# Nanobody variants against the antirestriction protein YubI

The nanobody covered a mostly helical surface near the C-terminal end of the target, the bacterial antirestriction protein YubI. On this face, tryptophan and tyrosine rings lay among acidic side chains. The starting design, a 115-residue VHH, met it with all three CDRs and part of the framework. Every structure and binding outcome described here came from computer prediction, and none was measured.

Target sequence: MYHARQTMLNVEESDRLSFLPDLFGNDFLAGEMQVYALAEKHITDYCGGFWHFIRIPEGGGYMMPDGDRFHLTNPDNWFDRSVSADAAGVIITALAINRRIWLHHERGDAALIRHLMLRESQLWNFIDSHDECAAIYAALD

Starting nanobody: QVQLQESGGGLVQAGGSLRLSCAASGSISDIYRWTWYRQAPGKQREWVATMVKSGKIKYASSVEGRFTLSRDNAKNTVYLQMNSLKPEDTAVYYCNLRLIGFAYWGQGTQVTVSS

The predicted pose of the binder on its target:
Amino acid sequence: MYHARQTMLNVEESDRLSFLPDLFGNDFLAGEMQVYALAEKHITDYCGGFWHFIRIPEGGGYMMPDGDRFHLTNPDNWFDRSVSADAAGVIITALAINRRIWLHHERGDAALIRHLMLRESQLWNFIDSHDECAAIYAALD
Amino acid sequence: QVQLQESGGGLVQAGGSLRLSCAASGSISDIYRWTWYRQAPGKQREWVATMVKSGKIKYASSVEGRFTLSRDNAKNTVYLQMNSLKPEDTAVYYCNLRLIGFAYWGQGTQVTVSS
Repeated sequence: MYHARQTMLNVEESDRLSFLPDLFGNDFLAGEMQVYALAEKHITDYCGGFWHFIRIPEGGGYMMPDGDRFHLTNPDNWFDRSVSADAAGVIITALAINRRIWLHHERGDAALIRHLMLRESQLWNFIDSHDECAAIYAALD
Repeated sequence: QVQLQESGGGLVQAGGSLRLSCAASGSISDIYRWTWYRQAPGKQREWVATMVKSGKIKYASSVEGRFTLSRDNAKNTVYLQMNSLKPEDTAVYYCNLRLIGFAYWGQGTQVTVSS
């Protein structure tokens, strides 16, 4: 499963330089750091590692930690479950995009806000068709 | 600001029906997801049903065929029709409204199903 999905959606090495700006716009360095900070906060026993860049066919994408399964917690909504690496990546990326939207909303950067809102919408449409959508909803709501 | 008001909970015999409402008020922009959750004592919050902006609806397997989610756009209200209720459906039911960048919760409404 992972290999087939990774082969079809995972970016090639030459495309990795464009992925983050495509996802986060001009905010991409802060966006990437936000993902790692949220991983530290929400993934139990997180110890870093490689992150895959996964493009969504309809547009946008997400970052995904290398591994099989991850134990995520969110004290704000009492989420406490193990999910696949793919679901973990979707959850962490969605949280990151949301936090970047909030920051730029207060700063009034309208063009960047519109870009991030588009990426958030594309990711949530992907979530709606995901096999683990119930767990992803619970983690994010 | 958006405020959510759930209503329609109560005590009902097994096999009976209830209709929950979640009305949204305040400054509402692009709403794109309405979700019901429920939480029984001592248990983790459970996803029940979601309606996305397009009108597509998904249900948890435990309620599919018994619960129906619908929306009245003029009233900014979603309804959860709960039929063939079982004691296992006893919980506080929470409405969640997702906008781009924001989510809001109601305070919950108690549903108690007696055998």

Residues are numbered sequentially along each chain, without an antibody numbering scheme. Substitutions always refer to the binder, and each variant was made from the best design so far and compared with it.

1. I'd call F102->M neutral for predicted binding, so the starting design stayed in place. In CDR3, the binder's F102 had rested against target W102, and methionine kept that contact. Elsewhere, the salt bridge between binder R33 and target D128 disappeared. Methionine is flexible and nonpolar, and it could apparently cover the tryptophan about as well as an aromatic ring did.

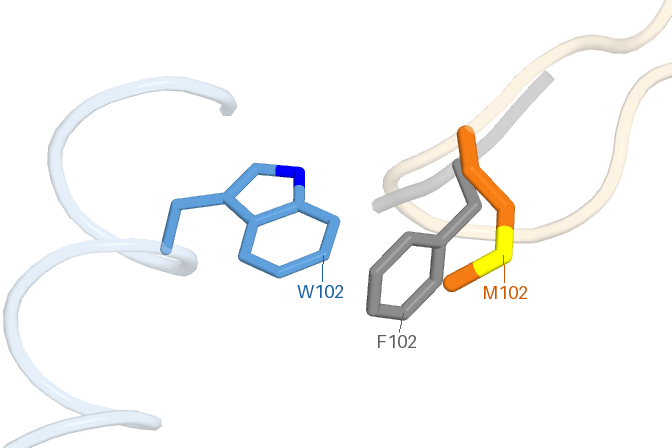
F102->M beside target W102, with the old side chain in gray, the new one in orange and the target's residues in blue. Here and below, any dashes link polar atoms that lie close in one sampled model; some don't hold up in repeat predictions, and the text doesn't count them.

2. The substitution N96->D was predicted to destabilize binding and was dropped. The binder's N96, in CDR3, had lain against target D141, the last residue of the target sequence. With aspartate there, the model could not place the binder reliably. The two side chains are nearly the same shape, so the likely cause was the new negative charge next to an acidic target residue.

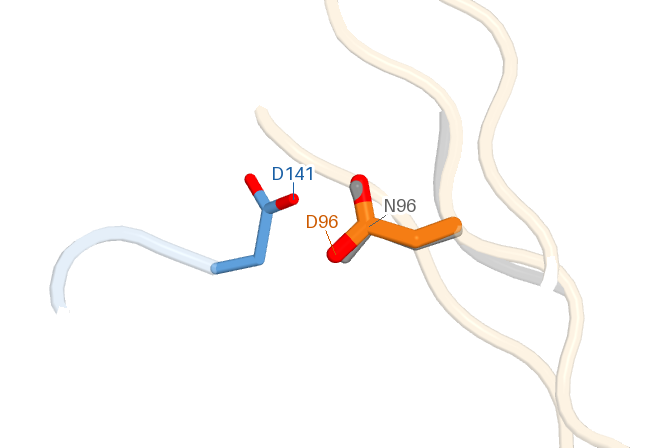
N96->D near target D141, with the variant overlaid on the earlier pose.

3. The binder carrying I100->Y roughly matched the best design so far in predicted binding and did not replace it. Isoleucine at this CDR3 position had made a nonpolar contact with target M117. The tyrosine variant had no dependable pose, so the tie was weak evidence that a large ring could fit here, and the contacts did not explain it.

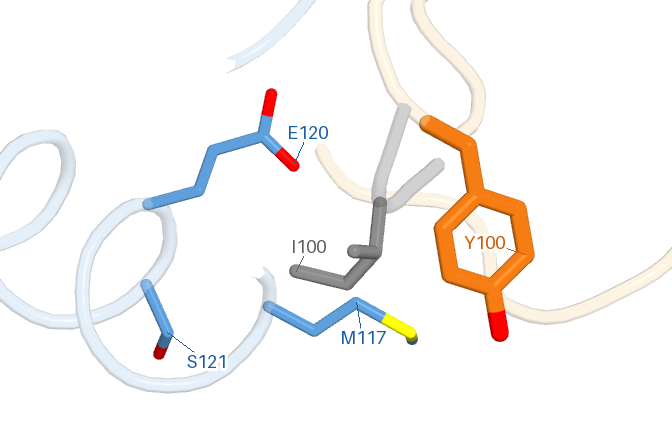
I100->Y with target M117, E120 and S121.

4. Introducing K58->H loosened the modelled grip on the target, and lysine was retained. From CDR2, K58 had reached across to hydrogen-bond with the backbone of target D128 while lying against target C133. The variant's position on the target was uncertain. Histidine is shorter, stiffer and mostly uncharged at neutral pH, so it probably could not reproduce the reach of the lysine amine.

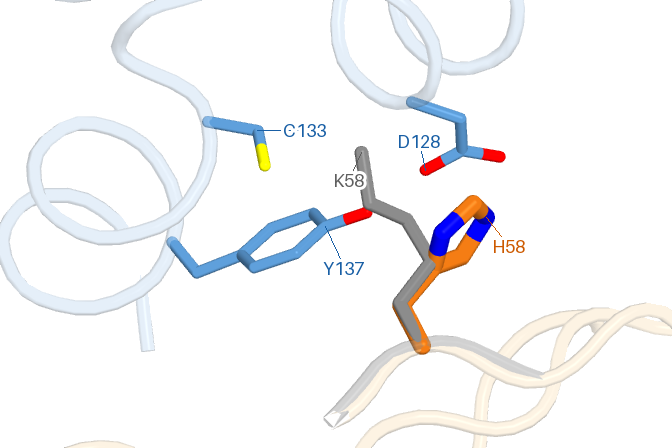
K58->H near target D128, C133 and Y137, with the variant overlaid on the earlier pose.

5. I'd rate T35->E with V52->S a loser for predicted binding, and neither was kept. The binder's T35, in CDR1, had only grazed target D141, while V52, in CDR2, had sat against target D128. No reliable pose emerged for the pair. Glutamate may have been repelled by D141, and serine may have given up useful packing, but the two effects could not be separated.

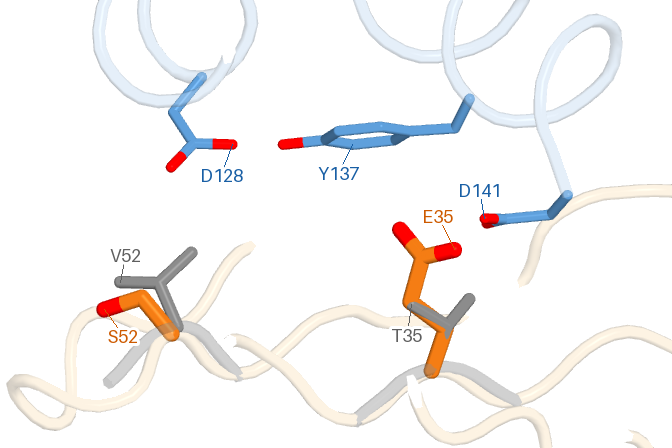
T35->E and V52->S near target D128, Y137 and D141, with the variant overlaid on the earlier pose.

6. For A103->K, the computed verdict was strongly stabilizing, and this variant became the best design so far. Alanine at this CDR3 position had made no consistent contact with the target. Lysine hydrogen-bonded to the backbone of target L140 and D141 and also lay against D141, although binder K58 lost its contact with target C133. A long, positively charged side chain plausibly suited this acidic chain end, whose backbone oxygens could accept hydrogen bonds from the amine.

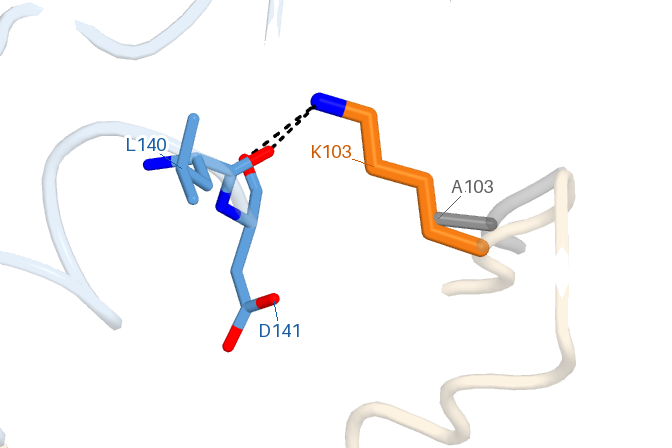
A103->K with target L140 and D141.

7. With Y32->F, the binder was predicted to perform about as well as the best design so far, which kept its tyrosine. In that design, Y32 in CDR1 had leaned on target W124 and formed hydrogen bonds with target N125 and the backbone of target S121. Phenylalanine, lacking the hydroxyl, kept only the W124 contact. The hydrogen bonds therefore seemed to add little, perhaps because water could satisfy the same groups.

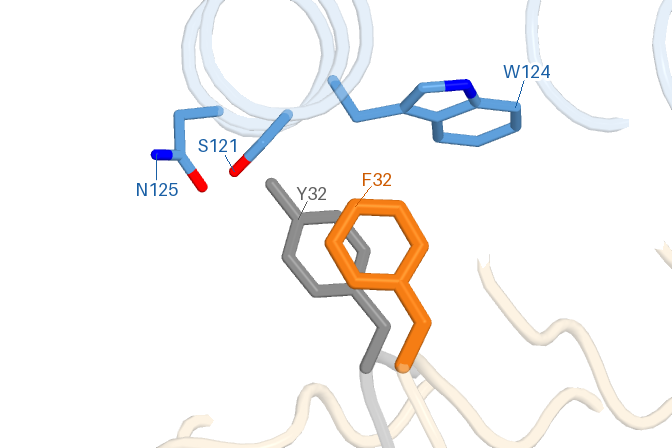
Y32->F with target S121, W124 and N125.

8. Putting G101->D into the best design so far greatly weakened its predicted hold, and the change was discarded. The backbone of G101, in CDR3, had hydrogen-bonded to target N98, W102 and E120. The aspartate variant could not be positioned with confidence. Where the loop ran this close to the target, a carboxylate may have been both poorly solvated and repelled by E120.

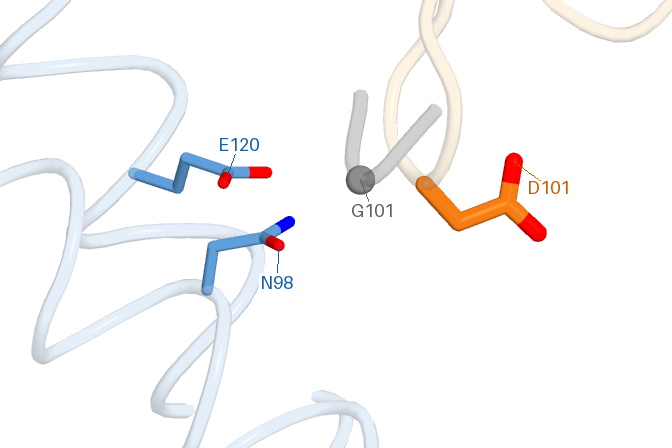
G101->D near target N98 and E120, with the variant overlaid on the earlier pose.

9. I'd call T50->I a heavy loser in the binding prediction, and it was not adopted. The binder's T50, in CDR2, had sat against target Y137, a ring also contacted by binder R33 and W47. With isoleucine, the modelled complex became unreliable. A larger nonpolar side chain can improve packing against a ring, but here it probably crowded an occupied space, and it also removed a hydroxyl.

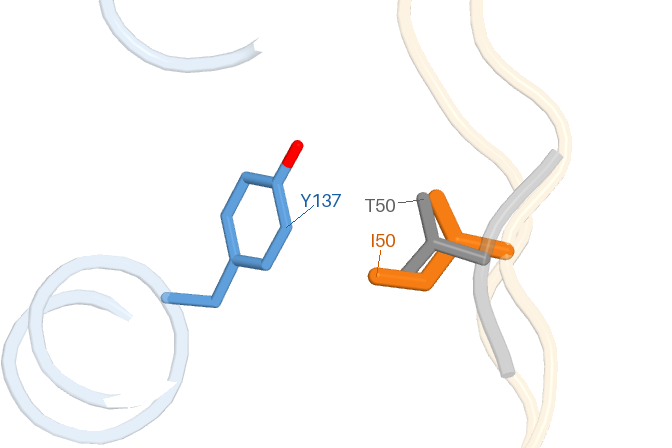
T50->I beside target Y137.

10. The change F102->D was computed to be strongly destabilizing for binding, so phenylalanine stayed. Its ring had covered target W102, whereas the aspartate variant gave no trustworthy pose. Together with the tolerated methionine in variant 1, this suggested that the position needed a sizeable nonpolar surface, which a short, charged side chain could not supply.

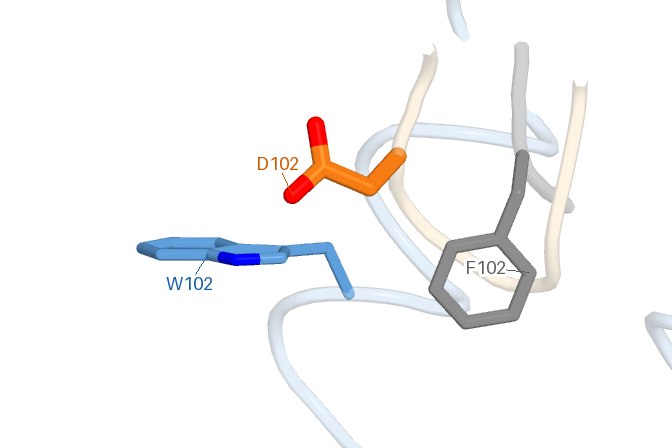
F102->D beside target W102.

11. The binder carrying R98->A fell far short of the best design so far in predicted binding and was set aside. From CDR3, R98 had packed against target W124, hydrogen-bonded to the backbone of target L140 and formed a salt bridge with target D141. The model found no convincing placement for the variant. Alanine has neither the length nor the charge for those interactions, so it probably removed a central link between the aromatic and acidic parts of the site.

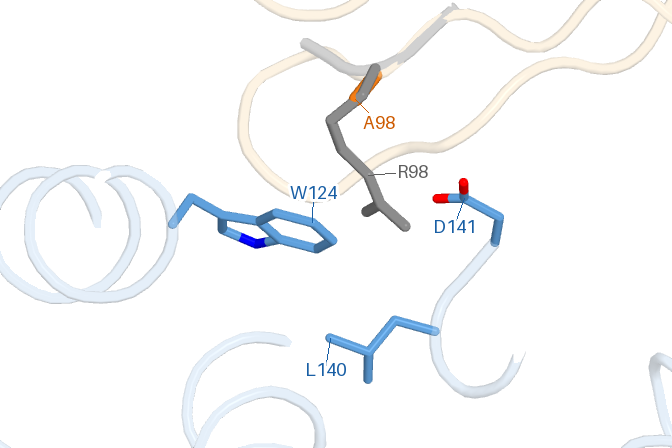
R98->A near target W124, L140 and D141, with the variant overlaid on the earlier pose.

12. Adding N96->D and F102->Y together sharply loosened the predicted grip, and both were left out. The binder's N96 had contacted target D141 and its F102 had contacted target W102, but the double variant's pose was too uncertain to follow either contact. N96->D had already been unfavorable alone in variant 2 and may have accounted for much of the loss. Whether tyrosine was acceptable at binder position 102 remained open.

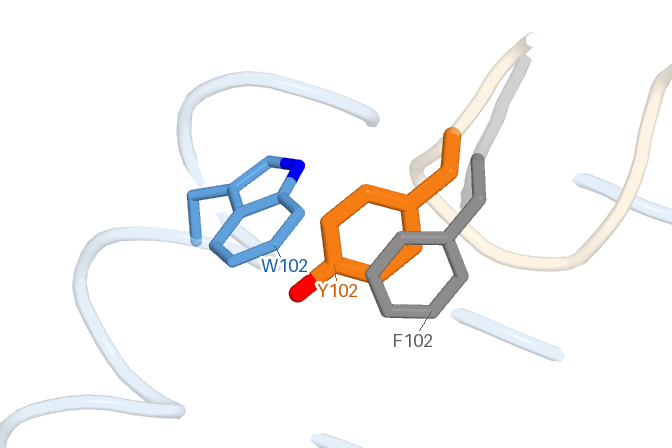
F102->Y near target W102, with the variant overlaid on the earlier pose.

13. I'd judge R98->Y a loser by a wide margin for predicted binding, so arginine was again retained. The arginine's contacts with target W124, L140 and D141 gave way to an unreliable pose. Tyrosine is large and can donate a hydrogen bond, but it cannot form a salt bridge. Since alanine had also fared badly, bulk alone seemed insufficient, and the charge and shape of the guanidinium group probably mattered.

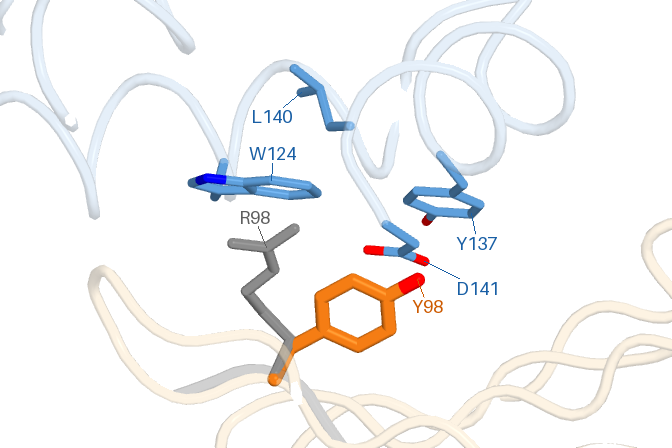
R98->Y near target W124, Y137, L140 and D141, with the variant overlaid on the earlier pose.

14. The predicted verdict on R33->T was strongly destabilizing, and the variant went no further. In CDR1, R33 had lain against target W124 and Y137 and formed a salt bridge with target D128. Threonine left the binder without a well-defined placement. Arginine can pack against aromatic rings while pairing with a carboxylate, and a short neutral side chain probably lost both roles at once.

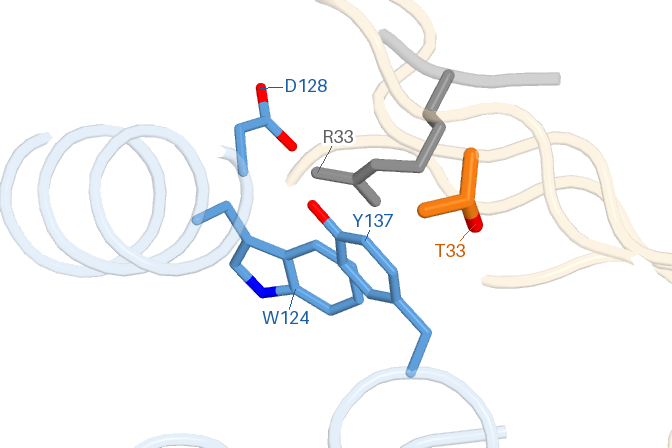
R33->T with target W124, D128 and Y137.

15. The binder with T50->S outperformed the best design so far in modelled binding and took its place, with K103 still present. Threonine had packed against target Y137, whereas serine only brushed it, so added contact did not explain the gain. Given the large loss with isoleucine in variant 9, a reasonable inference was that this position favored a small side chain that left room for the target's ring.

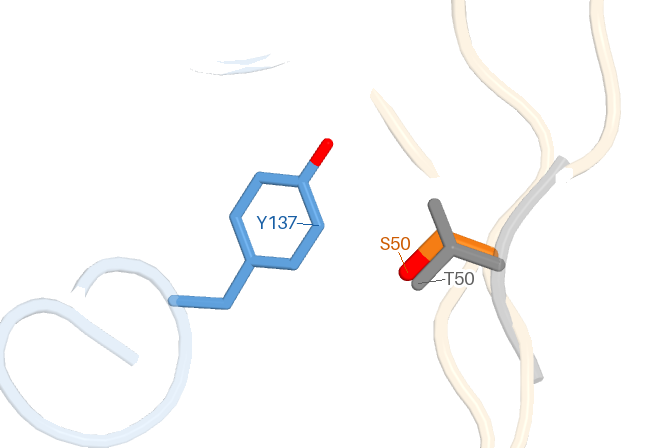
T50->S beside target Y137.

16. Grafting Y32->L and G101->P onto the best design so far greatly improved its predicted grip, and both were carried forward. Leucine kept the contact with target W124 but lost the tyrosine's hydrogen bond to the backbone of target N125. The backbone of binder G101 had by then been hydrogen-bonding only to target W102. Proline instead made a backbone hydrogen bond to target N98 and nestled against target I101 and W102, while binder I100 gained a contact with target E120. Proline may have stiffened CDR3 and added nonpolar surface without the charge that aspartate had brought in variant 8. Neither substitution was tried alone, however, so the gain belonged to the pair.

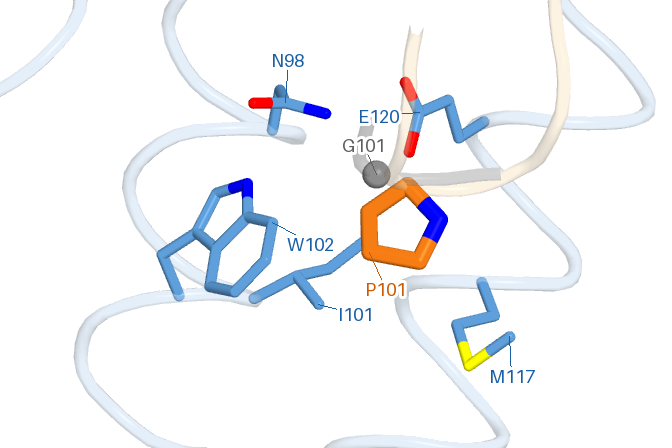
G101->P with target N98, I101, W102, M117 and E120.

17. I'd call V52->I with N96->D a major loser for predicted binding, and the design from variant 16 stood. The binder's V52 had rested on target D128 and its N96 on target D141, and the new combination yielded no dependable pose. Every variant containing N96->D had fared worse, consistent with repulsion from D141. The effect of the extra carbon at binder position 52 could not be isolated.

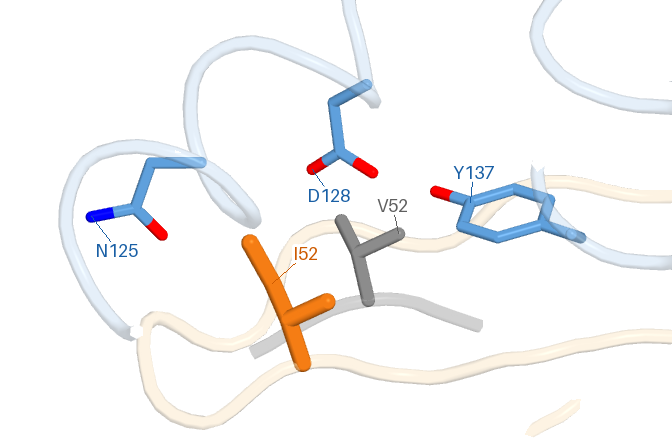
V52->I near target N125, D128 and Y137, with the variant overlaid on the earlier pose.

The best design overall was variant 16, which carried Y32->L, T50->S, G101->P and A103->K. It was predicted to bind far better than the starting design, and its interface was modelled with confidence.

Final nanobody: QVQLQESGGGLVQAGGSLRLSCAASGSISDILRWTWYRQAPGKQREWVASMVKSGKIKYASSVEGRFTLSRDNAKNTVYLQMNSLKPEDTAVYYCNLRLIPFKYWGQGTQVTVSS

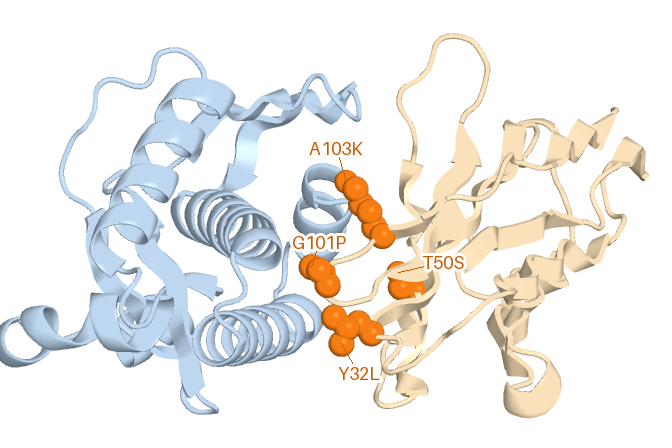
The whole final complex, with the target in pale blue, the binder in pale orange and the side chains that differ from the start as orange spheres.

Taken together, the predictions favored positive charge and hydrogen-bond donors around target L140 and D141. Binder R98 and K103 supplied both, with neutral N96 alongside and framework Y37 and W105 also contacting D141. Binder R33 spanned target W124 and Y137, and in the final design its salt bridge was with D141 rather than D128. At binder position 58, lysine was preferred to histidine for reaching the backbone of target D128.

Around the target's aromatic rings, the predictions favored nonpolar contact of the right size. Binder position 102 accepted phenylalanine or methionine against target W102, and position 32 covered target W124 without needing a hydroxyl. Leucine at 32 and proline at 101 were favored as a pair. Beside target Y137, binder position 50 did best with a small serine. The changes to avoid, according to the predictions, were aspartate at binder positions 96, 101 or 102, added bulk at 50, and loss of the arginine at 33 or 98.